User: The target is the HTH rpiR-type domain-containing protein, and the binder is a nanobody. Both are numbered sequentially along the chain.
Target sequence: MFLKNLKQHYDRLSVNEQEVIDYLMRQKEIESLTLKTISNELFISSSTVIRACKKLGYQTYNELRYDLRLSKELKKIKPS
Starting nanobody sequence: EVQLVESGGGLVQAGGSLRLSCAASGRDVSDLDNGWFRQAPGKERTFVARIEARDGSTYYADSVKGRFTISRDNAKNTVYLQMNSLKPEDTAIYYCAAREEDDDGGDRRYWGQGTQVTVSS

Co-folded model of the target and the binder:
Amino acid sequence: MFLKNLKQHYDRLSVNEQEVIDYLMRQKEIESLTLKTISNELFISSSTVIRACKKLGYQTYNELRYDLRLSKELKKIKPS
Amino acid sequence: EVQLVESGGGLVQAGGSLRLSCAASGRDVSDLDNGWFRQAPGKERTFVARIEARDGSTYYADSVKGRFTISRDNAKNTVYLQMNSLKPEDTAIYYCAAREEDDDGGDRRYWGQGTQVTVSS
Repeated sequence: MFLKNLKQHYDRLSVNEQEVIDYLMRQKEIESLTLKTISNELFISSSTVIRACKKLGYQTYNELRYDLRLSKELKKIKPS
Repeated sequence: EVQLVESGGGLVQAGGSLRLSCAASGRDVSDLDNGWFRQAPGKERTFVARIEARDGSTYYADSVKGRFTISRDNAKNTVYLQMNSLKPEDTAIYYCAAREEDDDGGDRRYWGQGTQVTVSS
């Protein structure tokens, strides 16, 4: 699960890599967010986004996005 | 020591045009990714346009596509934002930005102080 991976690995991320993850966590909808969208919005390289994903234990950004979306959906279903 | 200074902001009526300039010093703009961002009152800063150092590729936020054009003039070491068909929702402080890869493969970003654009209806 995303939150477990985050807890285990967040402190290993660089400042810019942490910024990527923090940005994704605060978005309500992430399905339309691509590597290019994130890179443009944060003014960082796509390599930084990819490194953040890999340090959290994902092989691709799409894996991270899928797991994060599930985490956000579970939060909406069980608010308490 | 990259420094970026924006100019060209002002008050313009809806439907009008403005050209923003970003004069760079300390580095050649051709060696940097360059961009424009904007911040409306009470909102966070958001992406407007980007031009890549490597191949000159440009990218735009959906809200400005077809109306705004980013460009650079390497001889003047200056990045431009041509803003056409301006709307009141384009009202914001516009920031010039530059980015380069640092020695460890990370991102080093530089920001200007901003220039105000106000579009009246």
Every structure and every outcome we discuss is computed, not measured. The first trial combines R50Y, A97I, R99S and G106P. In the starting design, the parent for now, R50 in CDR2 hydrogen-bonds through its side chain to the target's S39, both side chain and backbone, and lies against the target's F43. In CDR3, A97 also rests on F43, R99 covers the target's F43, I44 and S45, and G106 comes only lightly near the target's R51. What happens?

Model: The set is predicted to be strongly damaging, so the parent is unchanged. The model gives no reliable placement for the variant, which means its new contacts can't be read. One likely factor is R50Y: tyrosine lacks arginine's positive charge and long, multiply bonding end, so it may not replace the links to S39. With four substitutions together, none can be singled out.

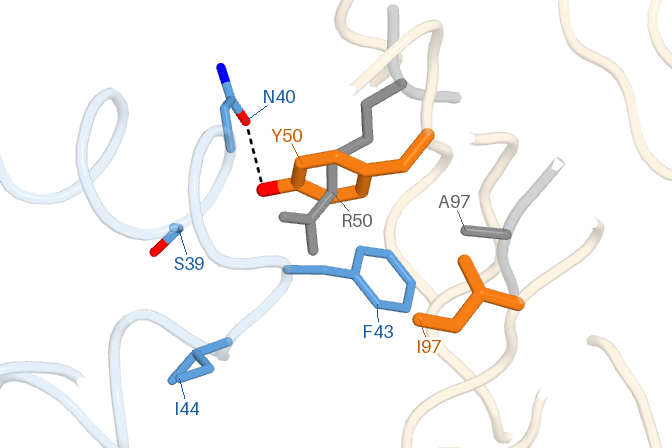
Close-up of R50Y and A97I, with the old side chains in gray, the new ones in orange and the target's S39, N40, F43 and I44 in blue. Here and below, any dashes link polar atoms that lie close in one sampled model; a bond that most other predictions lack is treated as absent in the text.

User: The second trial joins N34F/R99L/E101D. N34, in CDR1, only grazes the target's F43. R99 lies over F43, I44 and S45, and E101 in CDR3 has no lasting contact. How does that fare?

Model: It is predicted to be advantageous, and N34F/R99L/E101D becomes the parent. L99 still covers the target's F43 and I44 but leaves S45, F34 touches F43 as lightly as N34 did, and D101 comes near S45. The backbone hydrogen bond from the binder's F47 to the target's E41 disappears, so the gain isn't a matter of more contacts. A plausible reason is that leucine, being greasy, suits F43 and I44 better than a charged arginine does, though the three changes were never separated.

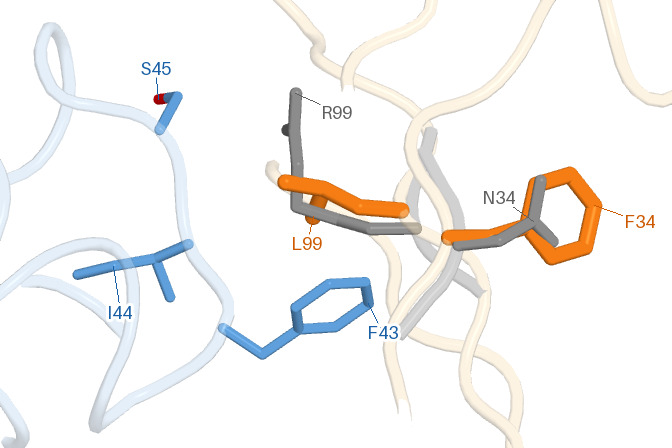
Close-up of R99L and N34F, with the target's F43, I44 and S45.

User: Next come G35L, G105A, G106L and R109V. G35 in CDR1 lightly meets the target's F43, while G105 and G106 in CDR3 skim a few target residues, among them N16 and R51. R109, also in CDR3, forms a salt bridge with the target's E19, hydrogen-bonds to N16 and to the backbone of L42, and rests on F43 and I44. What is predicted?

Model: This one is predicted to be strongly damaging, and the parent stays. The variant can't be placed with confidence, so there are no new contacts to describe. Valine has no charge to pair with E19 and no polar group for N16 or L42, which probably contributes. The three glycine replacements may matter as well.

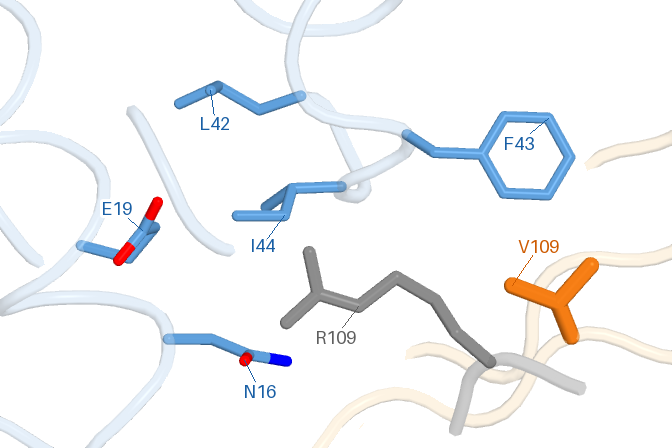
Close-up of R109V, with the target's N16, E19, L42, F43 and I44.

User: The fourth trial is D28T/L99G/D103G. D28 in CDR1 has no steady contact, L99 covers the target's F43 and I44, and D103 in CDR3 passes close to R51 without settling on it. Where does this land?

Model: It is predicted to be strongly damaging, so the parent holds. Here the variant can be placed: G99 keeps only a slight touch on the target's F43, T28 still contacts nothing, and G103 stays lightly near R51. D101 now rests on S45, but R50 loses its hydrogen bond to N40. The likeliest reason is that glycine has no side chain with which to cover F43 and I44.

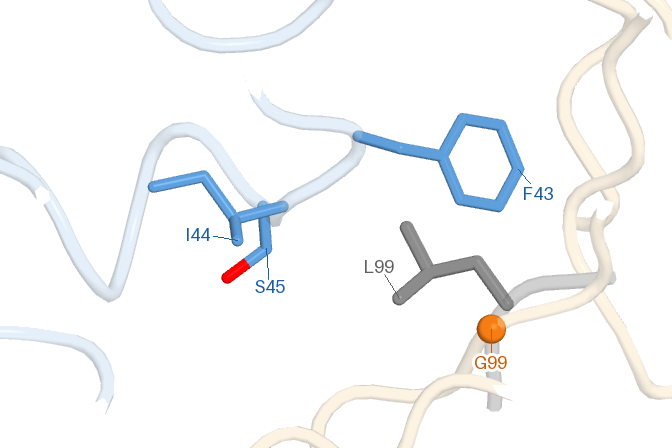
Close-up of L99G, with the target's F43, I44 and S45.

User: Now R50G, E52Y, L99D and R109G together. In the current parent, R50 hydrogen-bonds to the side chains of the target's S39 and N40 and to the backbones of S39 and I44. E52 in CDR2 forms a salt bridge with K36, L99 sits on F43 and I44, and R109 holds E19, N16 and L42. What does the prediction say?

Model: Strongly damaging, by prediction, and the parent is kept. No trustworthy pose emerges for the variant. Turning both R50 and R109 into glycine removes the two side chains that supply many of the interface's polar links, which probably explains much of the fall, but E52Y and L99D can't be cleared.

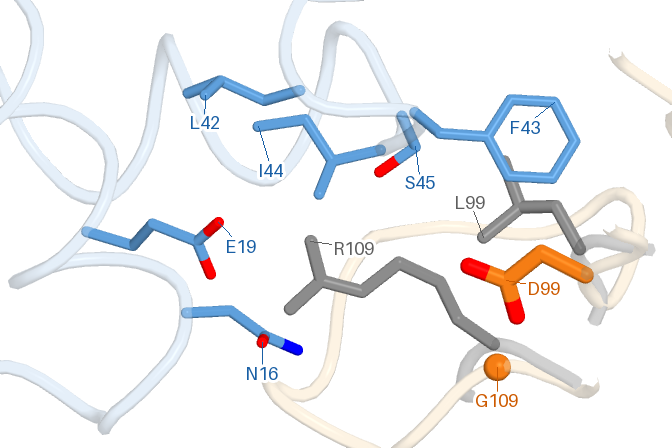
Close-up of R109G and L99D, the variant laid onto the earlier design's pose, with the target's N16, E19, L42, F43, I44 and S45.

User: The sixth trial is V29A/F34N/L99R. V29 in CDR1 has no steady contact, F34 lightly touches the target's F43, and L99 covers F43 and I44. What follows?

Model: The combination is predicted to be damaging, and the parent remains. It returns positions 34 and 99 to their starting residues. R99 regains S45 alongside F43 and I44, N34 still only grazes F43, and A29 touches nothing. Meanwhile R50 loses its hydrogen bonds to the backbones of the target's S39 and I44, which may account for part of the drop. The result agrees with the second trial, although V29A came along too.

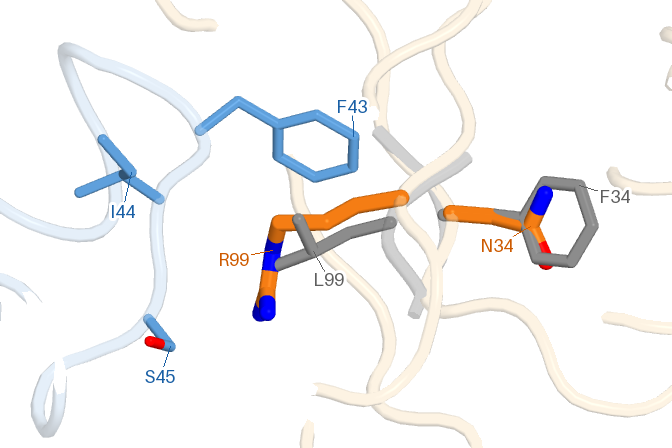
Close-up of L99R and F34N, with the target's F43, I44 and S45.

User: Consider E52Y, D102S and D107L. E52 has its salt bridge with the target's K36, and D102 in CDR3 is only lightly near R51. D107, also in CDR3, hydrogen-bonds through its side chain to S45 and T48 and through its backbone to N16, while lying against I44 and S45. What changes?

Model: The prediction is damaging, and the parent is retained. L107 now rests on the target's N16 and I44, with all of D107's hydrogen bonds gone. Y52 trades the salt bridge for a hydrogen bond to N40, Y59 also reaches N40, and R50 loses its bond to the S39 side chain. Leucine's side chain can't hydrogen-bond, so it probably serves S45 and T48 poorly; losing the E52 charge may add to that.

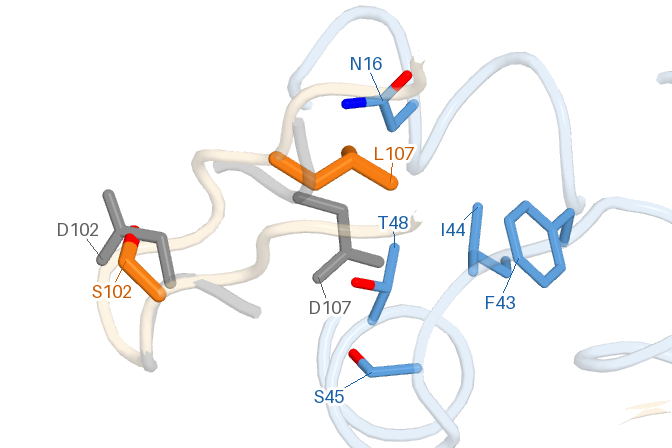
Close-up of D107L and D102S, with the target's N16, F43, I44, S45 and T48.

User: The next set is G105W/D107H/R109H. G105 lightly skims the target's S14, N16, E17 and R51. D107 bonds to N16, S45 and T48, and R109 to E19, N16 and L42. What is the outcome?

Model: Predicted strongly damaging; the parent doesn't move. The model can't settle on a placement, so the new contacts are unknown. Histidine is usually neutral, so H109 is probably a weaker partner for the target's acidic E19 than arginine. The bulky W105 and the loss of D107 are equally open as causes.

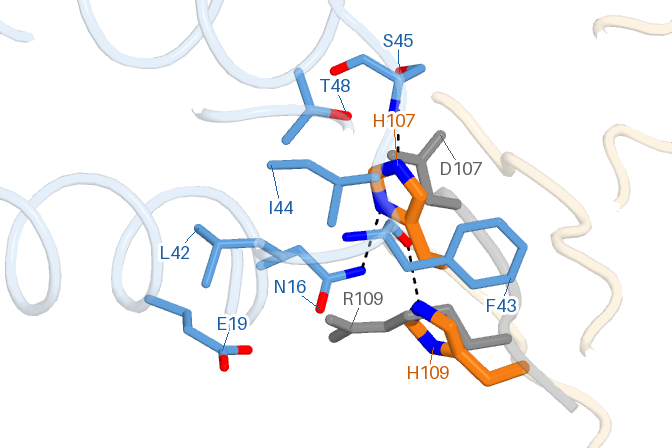
Close-up of D107H and R109H, with the target's N16, E19, L42, F43, I44, S45 and T48.

User: Then G35S, L99K, D107P and R109Y. G35 lightly meets the target's F43 and L99 covers F43 and I44, while D107 and R109 keep the polar contacts already described. How does the set do?

Model: It too is predicted to be strongly damaging, leaving the parent in place, and again the pose is too uncertain to read. Tyrosine can't supply the positive charge that R109 offers the target's E19, which is a reasonable partial explanation. The other three changes may share the blame.

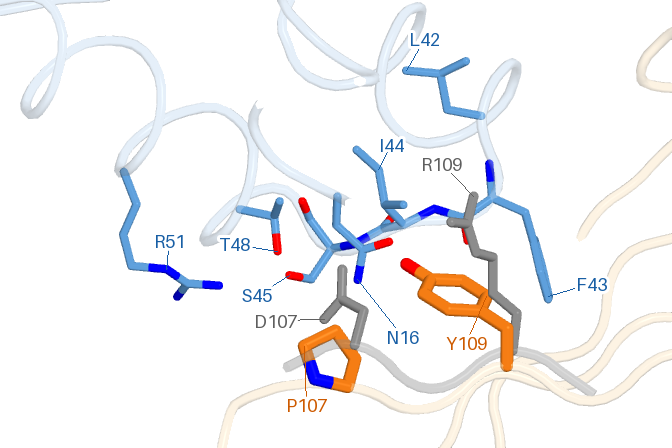
Close-up of R109Y and D107P, the variant laid onto the earlier design's pose, with the target's N16, L42, F43, I44, S45, T48 and R51.

User: The tenth trial rewrites a stretch of CDR3: D102L/D103G/D104E/G105R. D102 and D103 pass lightly by the target's R51, D104 has no steady contact, and G105 skims S14, N16, E17 and R51. What is predicted?

Model: This set is predicted to be advantageous and is carried forward, so the parent now has L102, G103, E104 and R105 as well. G103 forms a backbone hydrogen bond to the target's R51, E104 comes lightly near R51, and D101 rests on S45. L102 and R105 have no steady contact. Glycine's flexibility may help the loop present its backbone to R51, but the contacts don't show which of the four substitutions matters.

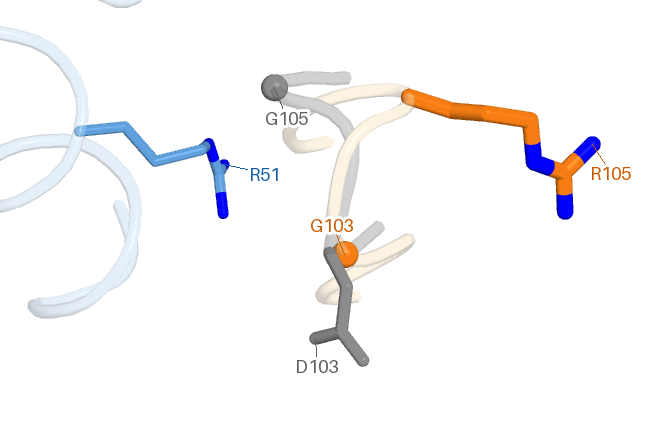
Close-up of G105R and D103G, the old binder laid onto the new pose, with the target's R51.

User: On that parent, try Y59F, L99R, E104T and R109Y. Y59 in CDR2 rests on the target's K36, L99 on F43 and I44, and E104 lightly nears R51. R109 now pairs with E19, bonds to the backbone of L42 and lies on F43. What results?

Model: Strongly damaging, according to the prediction, so the parent stands. No dependable pose is available. As before, Y109 has no positive charge for the target's E19, a likely contributor, but L99R, Y59F and E104T are mixed in with it.

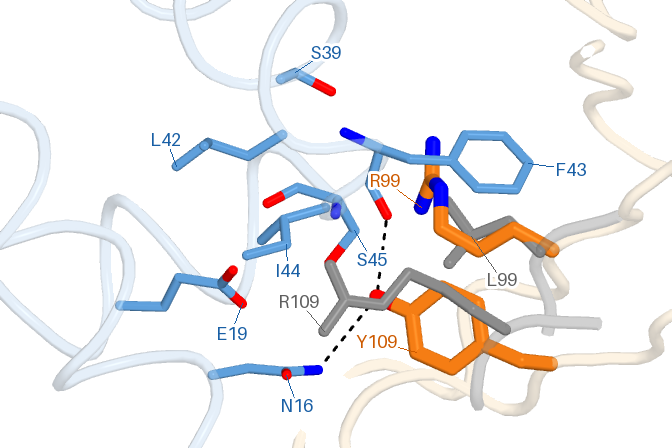
Close-up of R109Y and L99R, with the target's N16, E19, S39, L42, F43, I44 and S45.

User: A related set is Y59Q/L99F/R109Q. The old residues have the same contacts as in the last trial: Y59 on the target's K36, L99 on F43 and I44, R109 with E19, L42 and F43. What does this one do?

Model: It is predicted to be strongly damaging, and the parent is kept. This time the contacts are visible. F99 covers the target's F43, I44 and S45, and Q59 still rests on K36. Q109 hydrogen-bonds to the backbones of L42 and F43 but loses the salt bridge with E19, and R50 drops its bonds to the backbones of S39 and I44. Glutamine is neutral, so the missing charge pair is a likely reason.

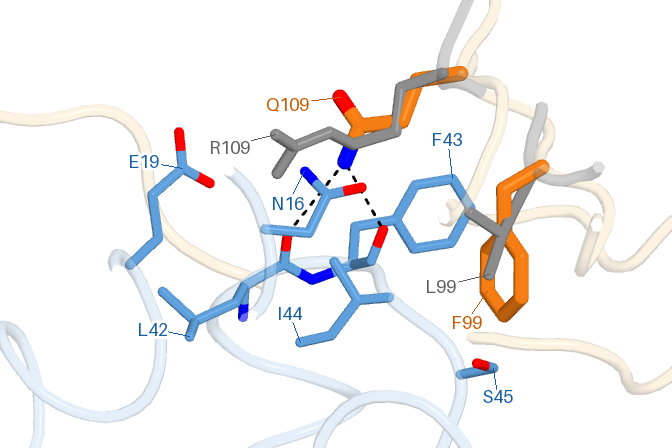
Close-up of R109Q and L99F, with the target's N16, E19, L42, F43, I44 and S45.

User: Now F34M, G35A and L99P. F34 and G35 each lightly meet the target's F43, and L99 covers F43 and I44. What is the effect?

Model: The prediction is strongly damaging, with no change of parent and no pose firm enough to interpret. Proline stiffens the backbone and is a poor stand-in for leucine's flexible, greasy side chain, so L99P may disturb CDR3. The two CDR1 changes can't be excluded.

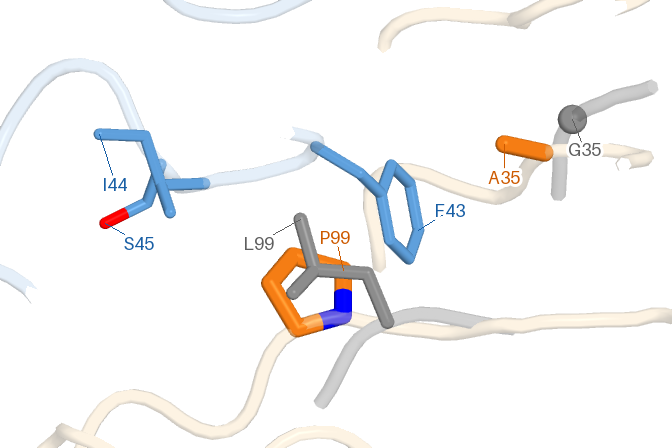
Close-up of L99P and G35A, with the target's F43, I44 and S45.

User: The next trial is L32F/A53R/R54I. L32 is in CDR1, A53 and R54 are in CDR2, and none has a steady target contact. Does it matter?

Model: The set is predicted to be tolerated, with about the same result, so the parent isn't replaced. The three new residues also make no steady contact, which probably explains the small effect. One side note is that R50 now sits near the target's K36, a like charge.

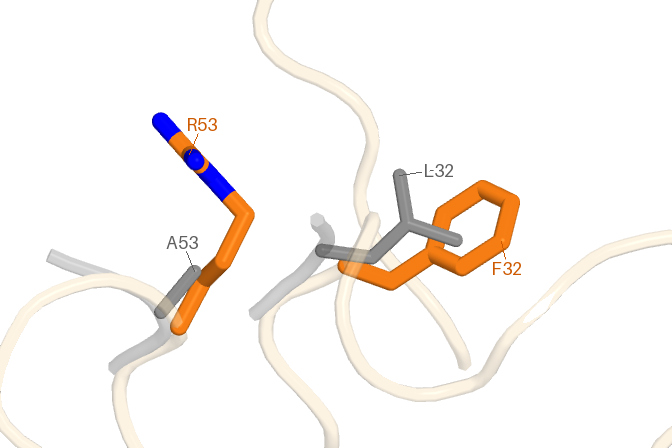
Close-up of L32F and A53R, where no target residue is close enough to be drawn.

User: And D28S/A53R/R54I? D28 is in CDR1, and all three old residues are clear of the target.

Model: This is also predicted to be tolerated, essentially level with the parent, which stays. S28, R53 and I54 have no steady contact either, so there is little at the interface for them to alter.

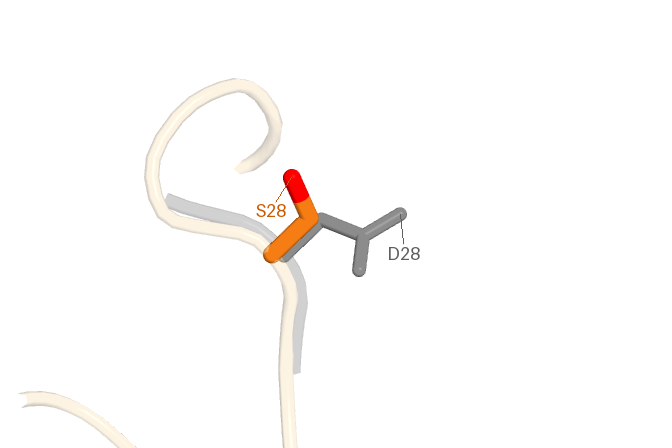
Close-up of D28S, where no target residue is close enough to be drawn.

User: The sixteenth trial is D33T, A98V, L99N and D107F. D33 in CDR1 and A98 in CDR3 lightly touch the target's F43. L99 covers F43 and I44, and D107 bonds to N16, S45 and T48. What is predicted?

Model: Strongly damaging, and the parent is unchanged. The variant has no reliable placement. Phenylalanine's side chain can't make the hydrogen bonds that D107 offers the target's S45 and T48, which is one probable reason among four simultaneous changes.

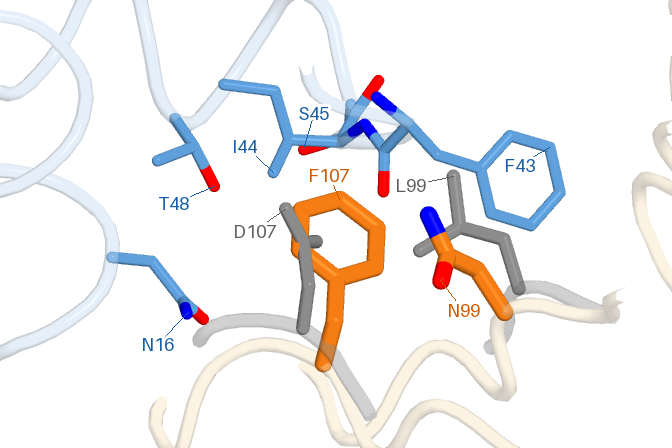
Close-up of D107F and L99N, the variant laid onto the earlier design's pose, with the target's N16, F43, I44, S45 and T48.

User: Last on my list is R50N/Y59D/D101E/G103D. R50 bonds to the target's S39, N40 and I44 and lies on F43. Y59 rests on K36, D101 on S45, and G103 bonds to R51 through its backbone. Where does it come out?

Model: It is predicted to be damaging, so the parent stays. N50 keeps only a hydrogen bond to the target's N40. D59 stays on K36 and adds a bond to N40, E101 stays on S45 and adds one to S47, and D103 keeps the backbone bond to R51. Asparagine is shorter than arginine and uncharged, so the shrunken role of position 50 probably outweighs the new bonds.

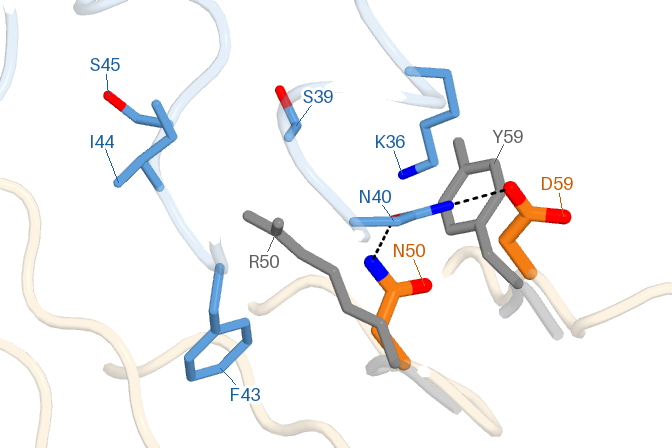
Close-up of R50N and Y59D, with the target's K36, S39, N40, F43, I44 and S45.

User: Which design is the overall best, then?

Model: The parent from the tenth trial. It carries N34F/R99L/E101D and D102L/D103G/D104E/G105R, and is predicted to be far better than the start, with moderate confidence in its modelled interface.
Final nanobody sequence: EVQLVESGGGLVQAGGSLRLSCAASGRDVSDLDFGWFRQAPGKERTFVARIEARDGSTYYADSVKGRFTISRDNAKNTVYLQMNSLKPEDTAIYYCAALEDLGERGDRRYWGQGTQVTVSS

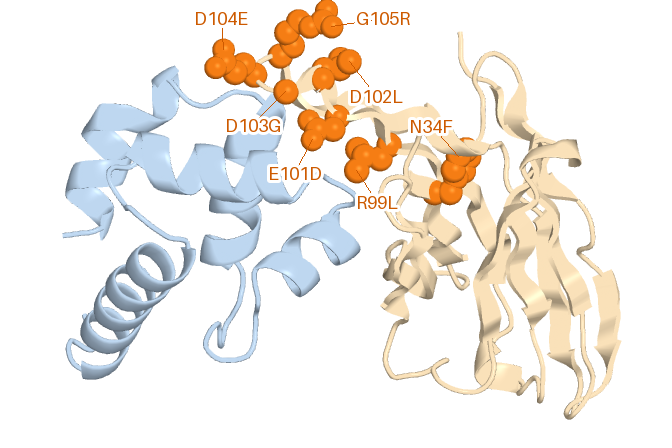
The whole final complex, with the target in pale blue, the binder in pale orange and the side chains that differ from the start as orange spheres.

User: What does this target want from a binder?

Model: The predictions favor a greasy patch ringed by charged and polar anchors. At the center, the target's F43 and I44 favor leucine at position 99. Glycine, aspartate, arginine, lysine, phenylalanine, proline and asparagine there all belong to sets that fare worse. L99G is the most telling, because its companions offer little else to blame: D28 makes no contact, and D103G recurs in an advantageous set.

Around that patch, the predictions favor keeping R109, whose long, positive side chain meets the target's E19 and the backbone of L42. Valine, glycine, histidine, tyrosine and glutamine all appear in strongly damaging sets. R50 is similar: it reaches S39, N40 and I44, and tyrosine, glycine and asparagine all accompany losses. D107 suits S45 and T48 with a short, acidic, hydrogen-bonding side chain, and E52 suits K36 with its negative charge. These substitutions always came in groups, so the evidence for each is suggestive, not isolated.

Elsewhere the lessons are looser. Y59 rests on K36, but glutamine and aspartate do so too, so its exact role is unsettled. At 103 the backbone makes the bond to R51, and it survives G103D. G35 is best left alone, since leucine, serine and alanine all appear in strongly damaging sets, as does proline at 99, 106 or 107 in CDR3. Positions 32, 53 and 54 lie away from the target and look free to vary, with little predicted gain; 28 probably does too.